Fitting a helical minibinder to FlgN

The helices of FlgN, a flagellar biosynthesis protein from Idiomarina, present leucines and valines interspersed with charged side chains. A binder must cover the greasy patches without burying a charge unpartnered or placing it beside one of the same sign. All structures and outcomes here are model predictions, untested by experiment.

The target sequence: MTPITEVLEQMSQALEQLQQCQQQELTAVVNRQHQSVAELAEVKASLLSQLAEFDSFLAEHPERQQLSTDEVLSERVAQLRSTLAEVKRQSDVNEHVVTRTLANIDQLKHEIVRQASHARGDALTYNAKGKIR

The starting 91-residue minibinder: MSEEELLKMIEEAERMFAEIRRAVEAEGPDAITEEEFFEAMKKAEEELRRIMEEAERMGVPLILRKRIDAVRLDVFEIYLSYKKTVEKREQ

Here is the predicted structure of the unmutated complex.
């Protein structure tokens, strides 16, 4: 049976690796490194799955009361909460960056098509009252 | 399943976990009991599991993947918050 302290350490390491992935993801999104973004998403998915396994293990661990009664373990949980809060804040930042990046690209594409249609419409009025394809 | 249907499932899961978080943080007569907490989490996690299975099957845009990831982070935060609440009541 995995000791509860080892499970907490593995959760801490997974959260730290998530923080590293989040920084790399932000850089990759800003630099339009599409393959890197996809690879980082898979790494994050794996880390989130590891965290879910550790969380499930803690929920049913025979010694789980120690998380609240043992001063050292309680401090480890508090540290995990602090790190997780940082991960969640960074997740919101990264989501905003991705949303704005996608919206800007989509908006630009629509404006280019709209302006191209109007420019061709003006030229088509002079050259092709009979249409242009 | 369409992306619109998946988005609605994600929104519902977000609401379920937000409700649980509020209940965990509540004090006095609104404080969640252990039985209520684990039952609510079981229900919400089952919904999240369905979302994750469907997202993997259909392949989803990056933005939906990140929203699902955010909900997965909420699960960990809620469990850790519940442990802190239990610790306070025992002191």

Each mutant is made from, and compared with, the parent sequence, meaning the best design so far. Residues belong to the binder unless marked as the target's, and swaps lie in the binder's third helix unless placed elsewhere.

Glu77→Met replaces a glutamate that rests against target Leu84 and forms a salt bridge with target Lys88. The prediction is a large regression from the parent sequence, with no reliable binding geometry. Methionine can supply nonpolar contact, so the missing charge is the likely cause.

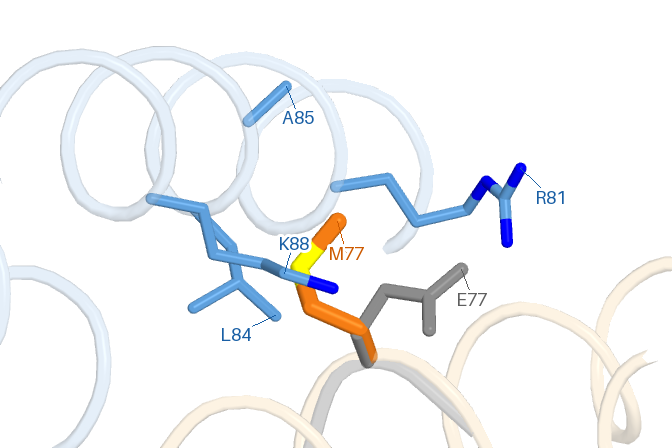
Glu77→Met overlaid on the parent pose near target Leu84 and Lys88, with the old side chain gray, the new one orange and target residues blue. In every panel, a dashed line is a polar contact in that particular model; only those that persist from model to model count as bonds in the text.

Arg72→Leu changes an arginine that lies against target Leu48 and hydrogen-bonds to target Ser49. Carrying it, the binder is predicted to be severely impaired in binding and cannot be placed with confidence. Leucine could suit the neighboring target leucine, but arginine's charged, hydrogen-bonding tip apparently matters.

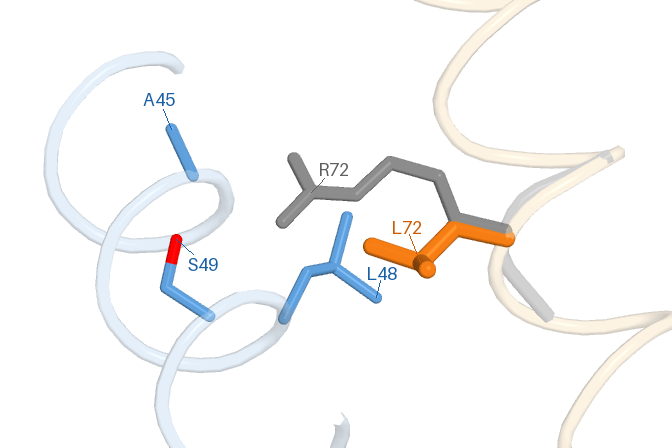
Arg72→Leu overlaid on the parent pose, beside target Leu48 and Ser49.

Arg21→Trp, in the first helix, comes with Ala70→Gln and Asp74→Tyr. Arg21 sits near the like charge of target Lys88, Asp74 pairs with that lysine, and Ala70 grazes target Ser91. In the model, these swaps seem to strongly disfavor complex formation, and no clear arrangement emerges. The lost salt bridge or added bulk may outweigh any relief of repulsion.

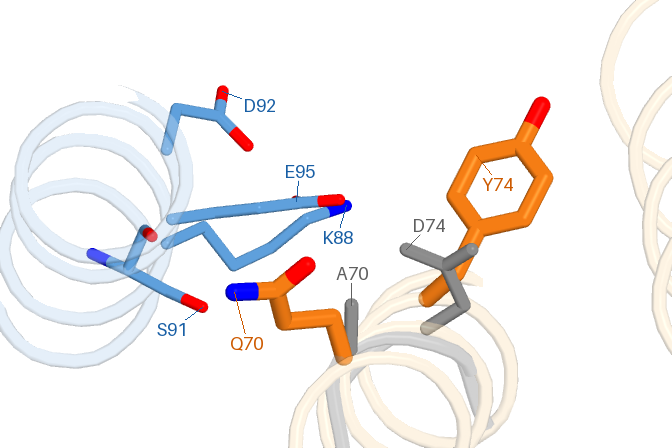
Ala70→Gln and Asp74→Tyr overlaid on the parent pose, near target Lys88 and Ser91.

Leu80→Val shortens a side chain that leans on target Arg81. The binder ends up with far worse predicted binding and an uncertain position. Valine branches next to the backbone, so it probably reaches less far and supports the helix less well.

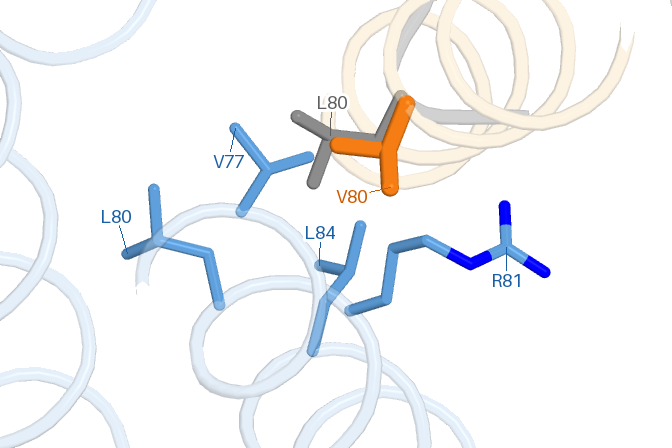
Leu80→Val overlaid on the parent pose, near target Val77 and Arg81.

Arg72→Thr puts a small hydroxyl-bearing residue where arginine meets target Leu48 and Ser49. Calculations indicate that it greatly disfavors complex formation, leaving no dependable contacts to inspect. Polarity alone seems a poor substitute for length and positive charge.

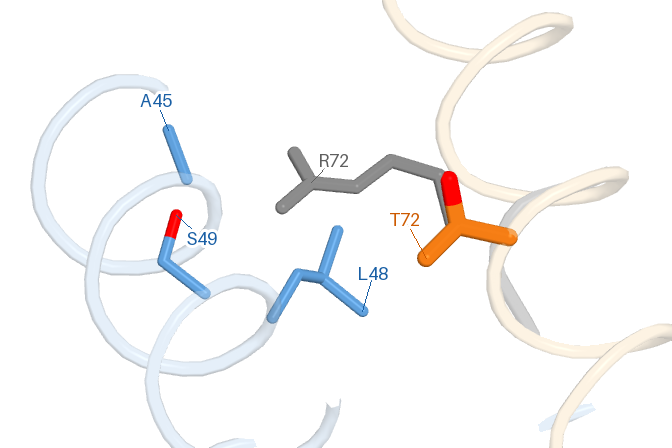
Arg72→Thr overlaid on the parent pose, beside target Leu48 and Ser49.

Phe76→Leu exchanges a ring that touches target Leu48, Leu51 and Ala52. Predicted affinity improves greatly, and this mutant becomes the parent sequence. The binder shifts: Leu76 meets target Leu51, Asp55 and Leu84, while Lys83 reaches target Leu58. The smaller side chain probably lets the helices nest better, showing that more hydrophobic bulk need not mean a better fit.

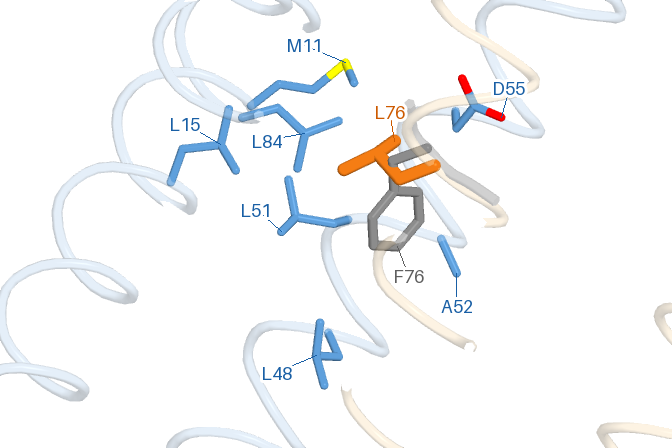
Phe76→Leu among target Leu48, Leu51, Asp55 and Leu84.

Ile63→Met, Arg72→Tyr and Lys84→Asp come together. Ile63 touches target Glu95, Val98 and Leu102, Arg72 meets target Leu48 and Ser49, and Lys84 lies near positive target Arg81. The computed result is a steep regression without a trustworthy complex. Losing Arg72 could suffice, judging by its single swaps, though the others may contribute.

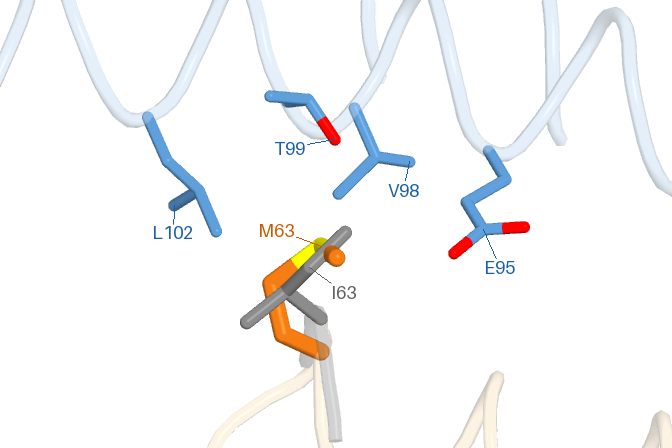
Ile63→Met beside target Glu95, Val98 and Leu102.

Leu80→Lys alters a residue now nestled against target Leu80 and Arg81. With it, the binder is expected to be badly impaired in binding, and its placement is unresolved. Lysine would presumably bring charge into a nonpolar contact, next to an arginine that repels it.

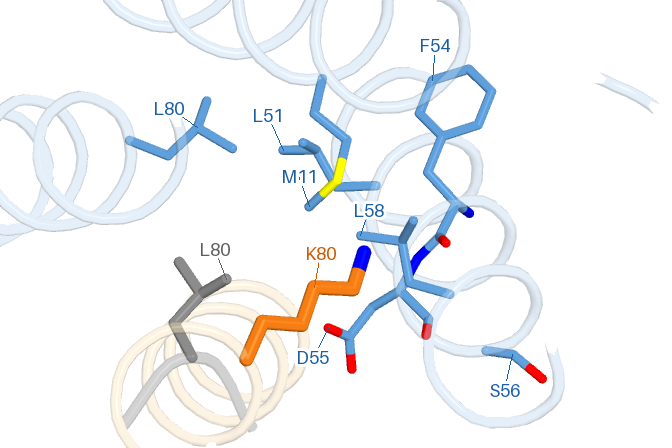
Leu80→Lys overlaid on the parent pose, with target Asp55, Leu58 and Leu80.

Leu73→Gln, Leu76→Val and Leu80→Tyr rework a stripe of leucines. Leu73 contacts target Leu48, Val87 and Lys88; Leu76, target Leu51, Asp55 and Leu84; and Leu80, target Leu80 and Arg81. The combination seems to sharply disfavor the modelled complex, yielding no convincing geometry. The stripe probably needs both its shape and its nonpolar character, but no swap can be singled out.

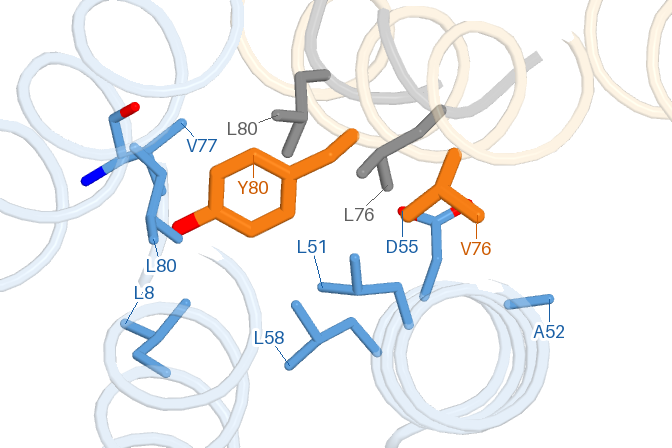
Leu76→Val and Leu80→Tyr overlaid on the parent pose, near target Leu51, Asp55 and Leu80.

Ile63→Pro and Lys66→Leu accompany Leu76→Val. Ile63 and Lys66 both touch target Glu95 and Val98, Lys66 also pairs with target Glu25, and Leu76 sits by target Leu51. The binder comes out binding far worse in the prediction, with no settled position. Proline lacks the backbone hydrogen that a helix uses, making it a plausible but unproven culprit.

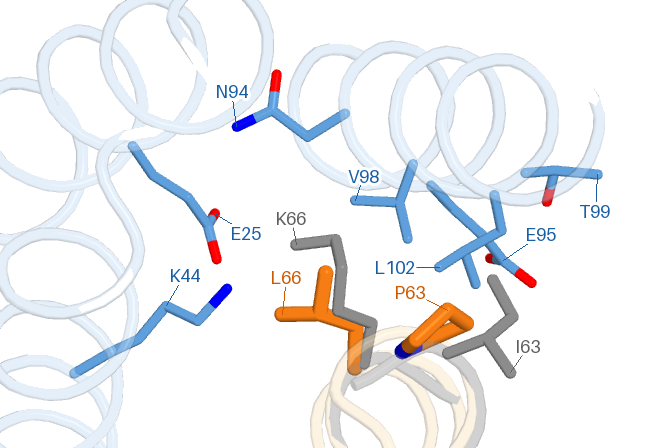
Lys66→Leu and Ile63→Pro overlaid on the parent pose, near target Glu25, Val98 and Leu102.

Lys66→Met replaces the same lysine, which bridges to target Glu25, lies near target Lys44 and runs along target Asn94, Glu95 and Val98. Calculations indicate that the swap favors complex formation, and it is carried forward. Met66 keeps the contacts with target Asn94, Glu95 and Val98. Shedding the repulsion from target Lys44, and the cost of partly burying a charge, may outweigh the lost salt bridge.

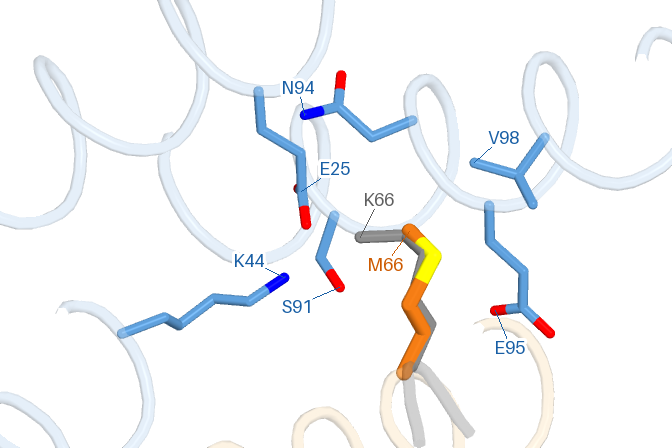
Lys66→Met among target Glu25, Lys44, Asn94 and Val98.

Arg72→Met, Glu77→Leu and Ser81→Asp change the polar partners of target Ser49, Lys88 and Arg81, respectively. Predicted affinity is much diminished. In a shifted complex, Met72 still touches target Leu48 and Leu77 target Leu84 and Lys88, but the hydrogen bond and salt bridge are gone. Asp81 pairs with target Arg81, and Arg21 no longer neighbors target Lys88. These gains apparently cannot repay the losses.

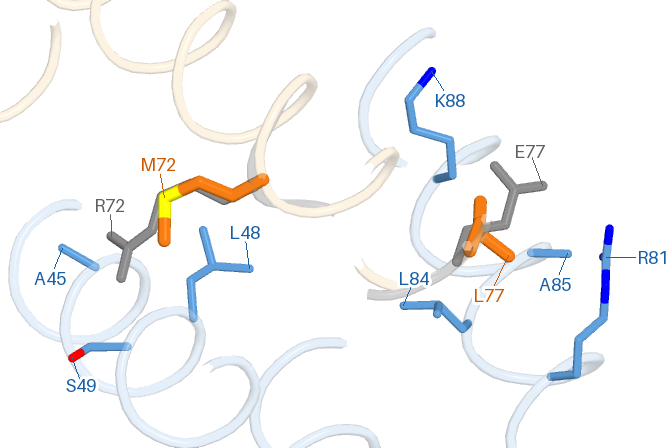
Glu77→Leu and Arg72→Met with target Leu48, Ser49, Leu84 and Lys88.

Leu73→Arg, Tyr79→Gln and Leu80→Lys replace residues that touch target Leu48 and Val87, target Asp55, and target Leu80 and Arg81, respectively. The model gives a major regression and no credible arrangement. Positive charges probably suit these leucine sites poorly, as Leu80→Lys alone suggests.

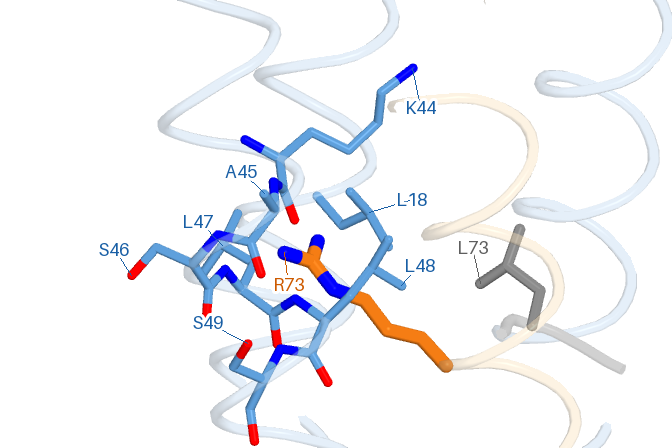
Leu73→Arg overlaid on the parent pose, near target Lys44 and Leu48.

Leu62→Met lengthens a side chain resting on target Val37 and Val98. Carrying it, the binder is essentially unchanged in predicted binding, so the parent sequence stays. Met62 additionally reaches target Glu25 and Val29, and the contacts do not explain why this brings no gain.

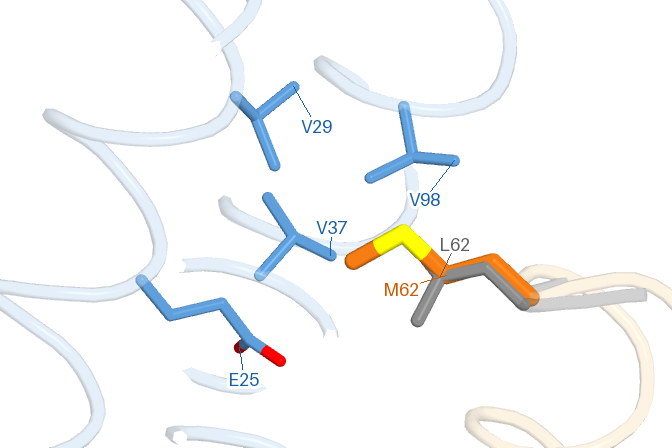
Leu62→Met among target Glu25, Val29, Val37 and Val98.

Arg72→Lys, Lys83→Tyr and Lys84→Leu are combined. Arg72 meets target Leu48 and Ser49, Lys83 now touches target Leu67, and Lys84 faces the like charge of target Arg81. In the model, the set seems to favor complex formation, and it becomes the parent sequence.

Lys72 stays against target Leu48 but loses the hydrogen bond. Tyr83 lies on target Leu67 and hydrogen-bonds to the backbone of target Ala59, while its own backbone bonds to target Ser68. Leu84 covers target Val77, Ala78 and Arg81. Elsewhere, Phe38 in the second helix gains contact with target Arg64, Leu73 with target Leu84, and Leu80 with target Val77, while Asp69 loses some contact with target Lys44. Replacing repulsion with close packing probably helps, although the credit cannot be divided.

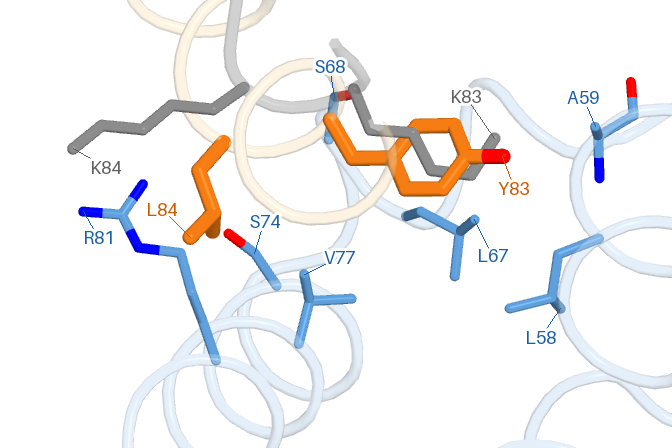
Lys83→Tyr and Lys84→Leu near target Ala59, Leu67, Val77 and Arg81.

Tyr83→Ser trims the residue that engages target Ala59, Leu67 and Ser68. The binder ends up with much weaker computed binding and no well-defined placement. Serine retains a hydroxyl but presumably lacks the reach and contact surface of tyrosine.

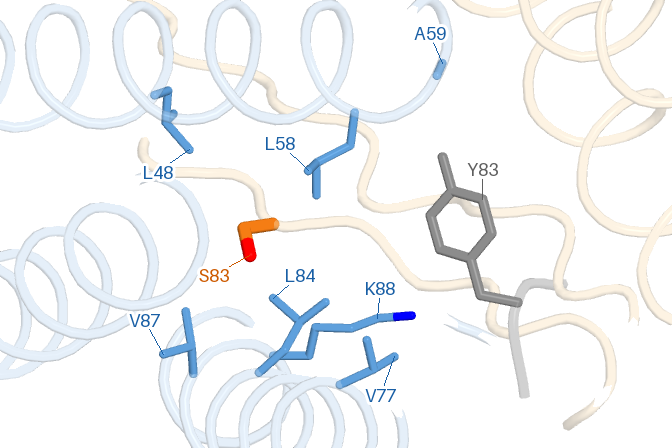
Tyr83→Ser overlaid on the parent pose, with target Leu58, Ala59 and Val77.

Leu73→Phe enlarges a residue surrounded by target Leu48, Leu84, Val87 and Lys88. Calculations indicate that it heavily disfavors complex formation, and the new contacts cannot be trusted. The rigid ring is probably too large for a space that leucine fills.

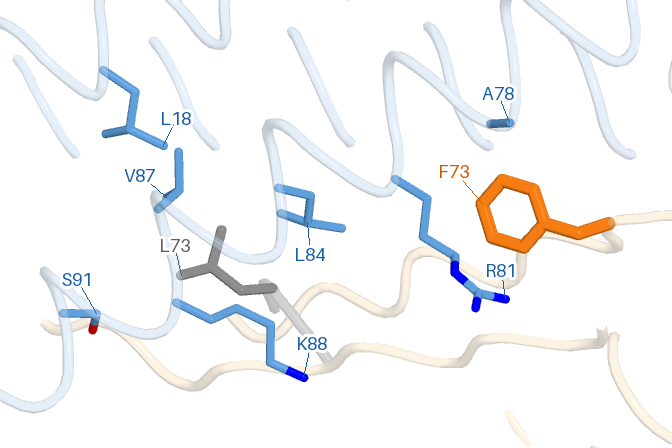
Leu73→Phe overlaid on the parent pose, near target Leu84, Val87 and Lys88.

The best design overall carries Lys66→Met, Arg72→Lys, Phe76→Leu, Lys83→Tyr and Lys84→Leu. Its interface is confidently modelled, and it is predicted to bind far better than the start.

Its sequence: MSEEELLKMIEEAERMFAEIRRAVEAEGPDAITEEEFFEAMKKAEEELRRIMEEAERMGVPLILRMRIDAVKLDVLEIYLSYYLTVEKREQ

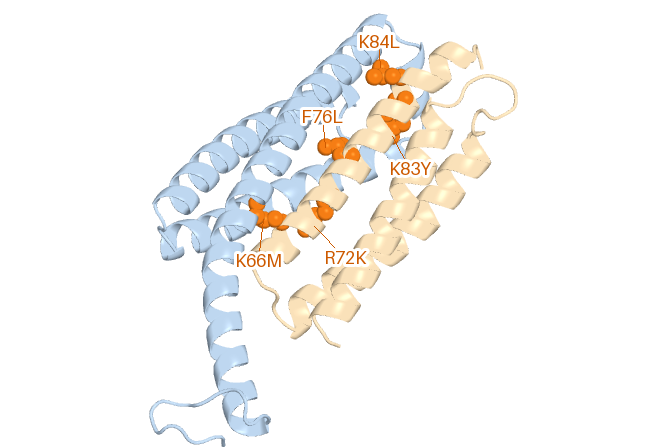
The whole final complex, with the target pale blue, the binder pale orange and side chains that differ from the start as orange spheres.

Against FlgN, the predictions favor a helix with leucines at binder positions 73, 76 and 80, fitted to the target's nonpolar patch. Size appears to matter as much as greasiness, since phenylalanine at 73 or 76 and valine at 80 all fare worse. They also favor uncharged methionine at 66 and tyrosine at 83, accompanied by leucine at 84, whose separate contribution is unknown. Position 62 accepts leucine or methionine.

Around this core, the predictions favor glutamate at 77, opposite target Lys88, and a long, positive side chain at 72. The best design also keeps Arg65, Asp69 and Asp74 paired with target Glu42, Lys44 and Lys88, though none is tested alone. The changes to avoid are charging the leucine stripe, stripping the charge from 72 or 77, shrinking 83 and, on general chemical grounds, putting proline within the helix.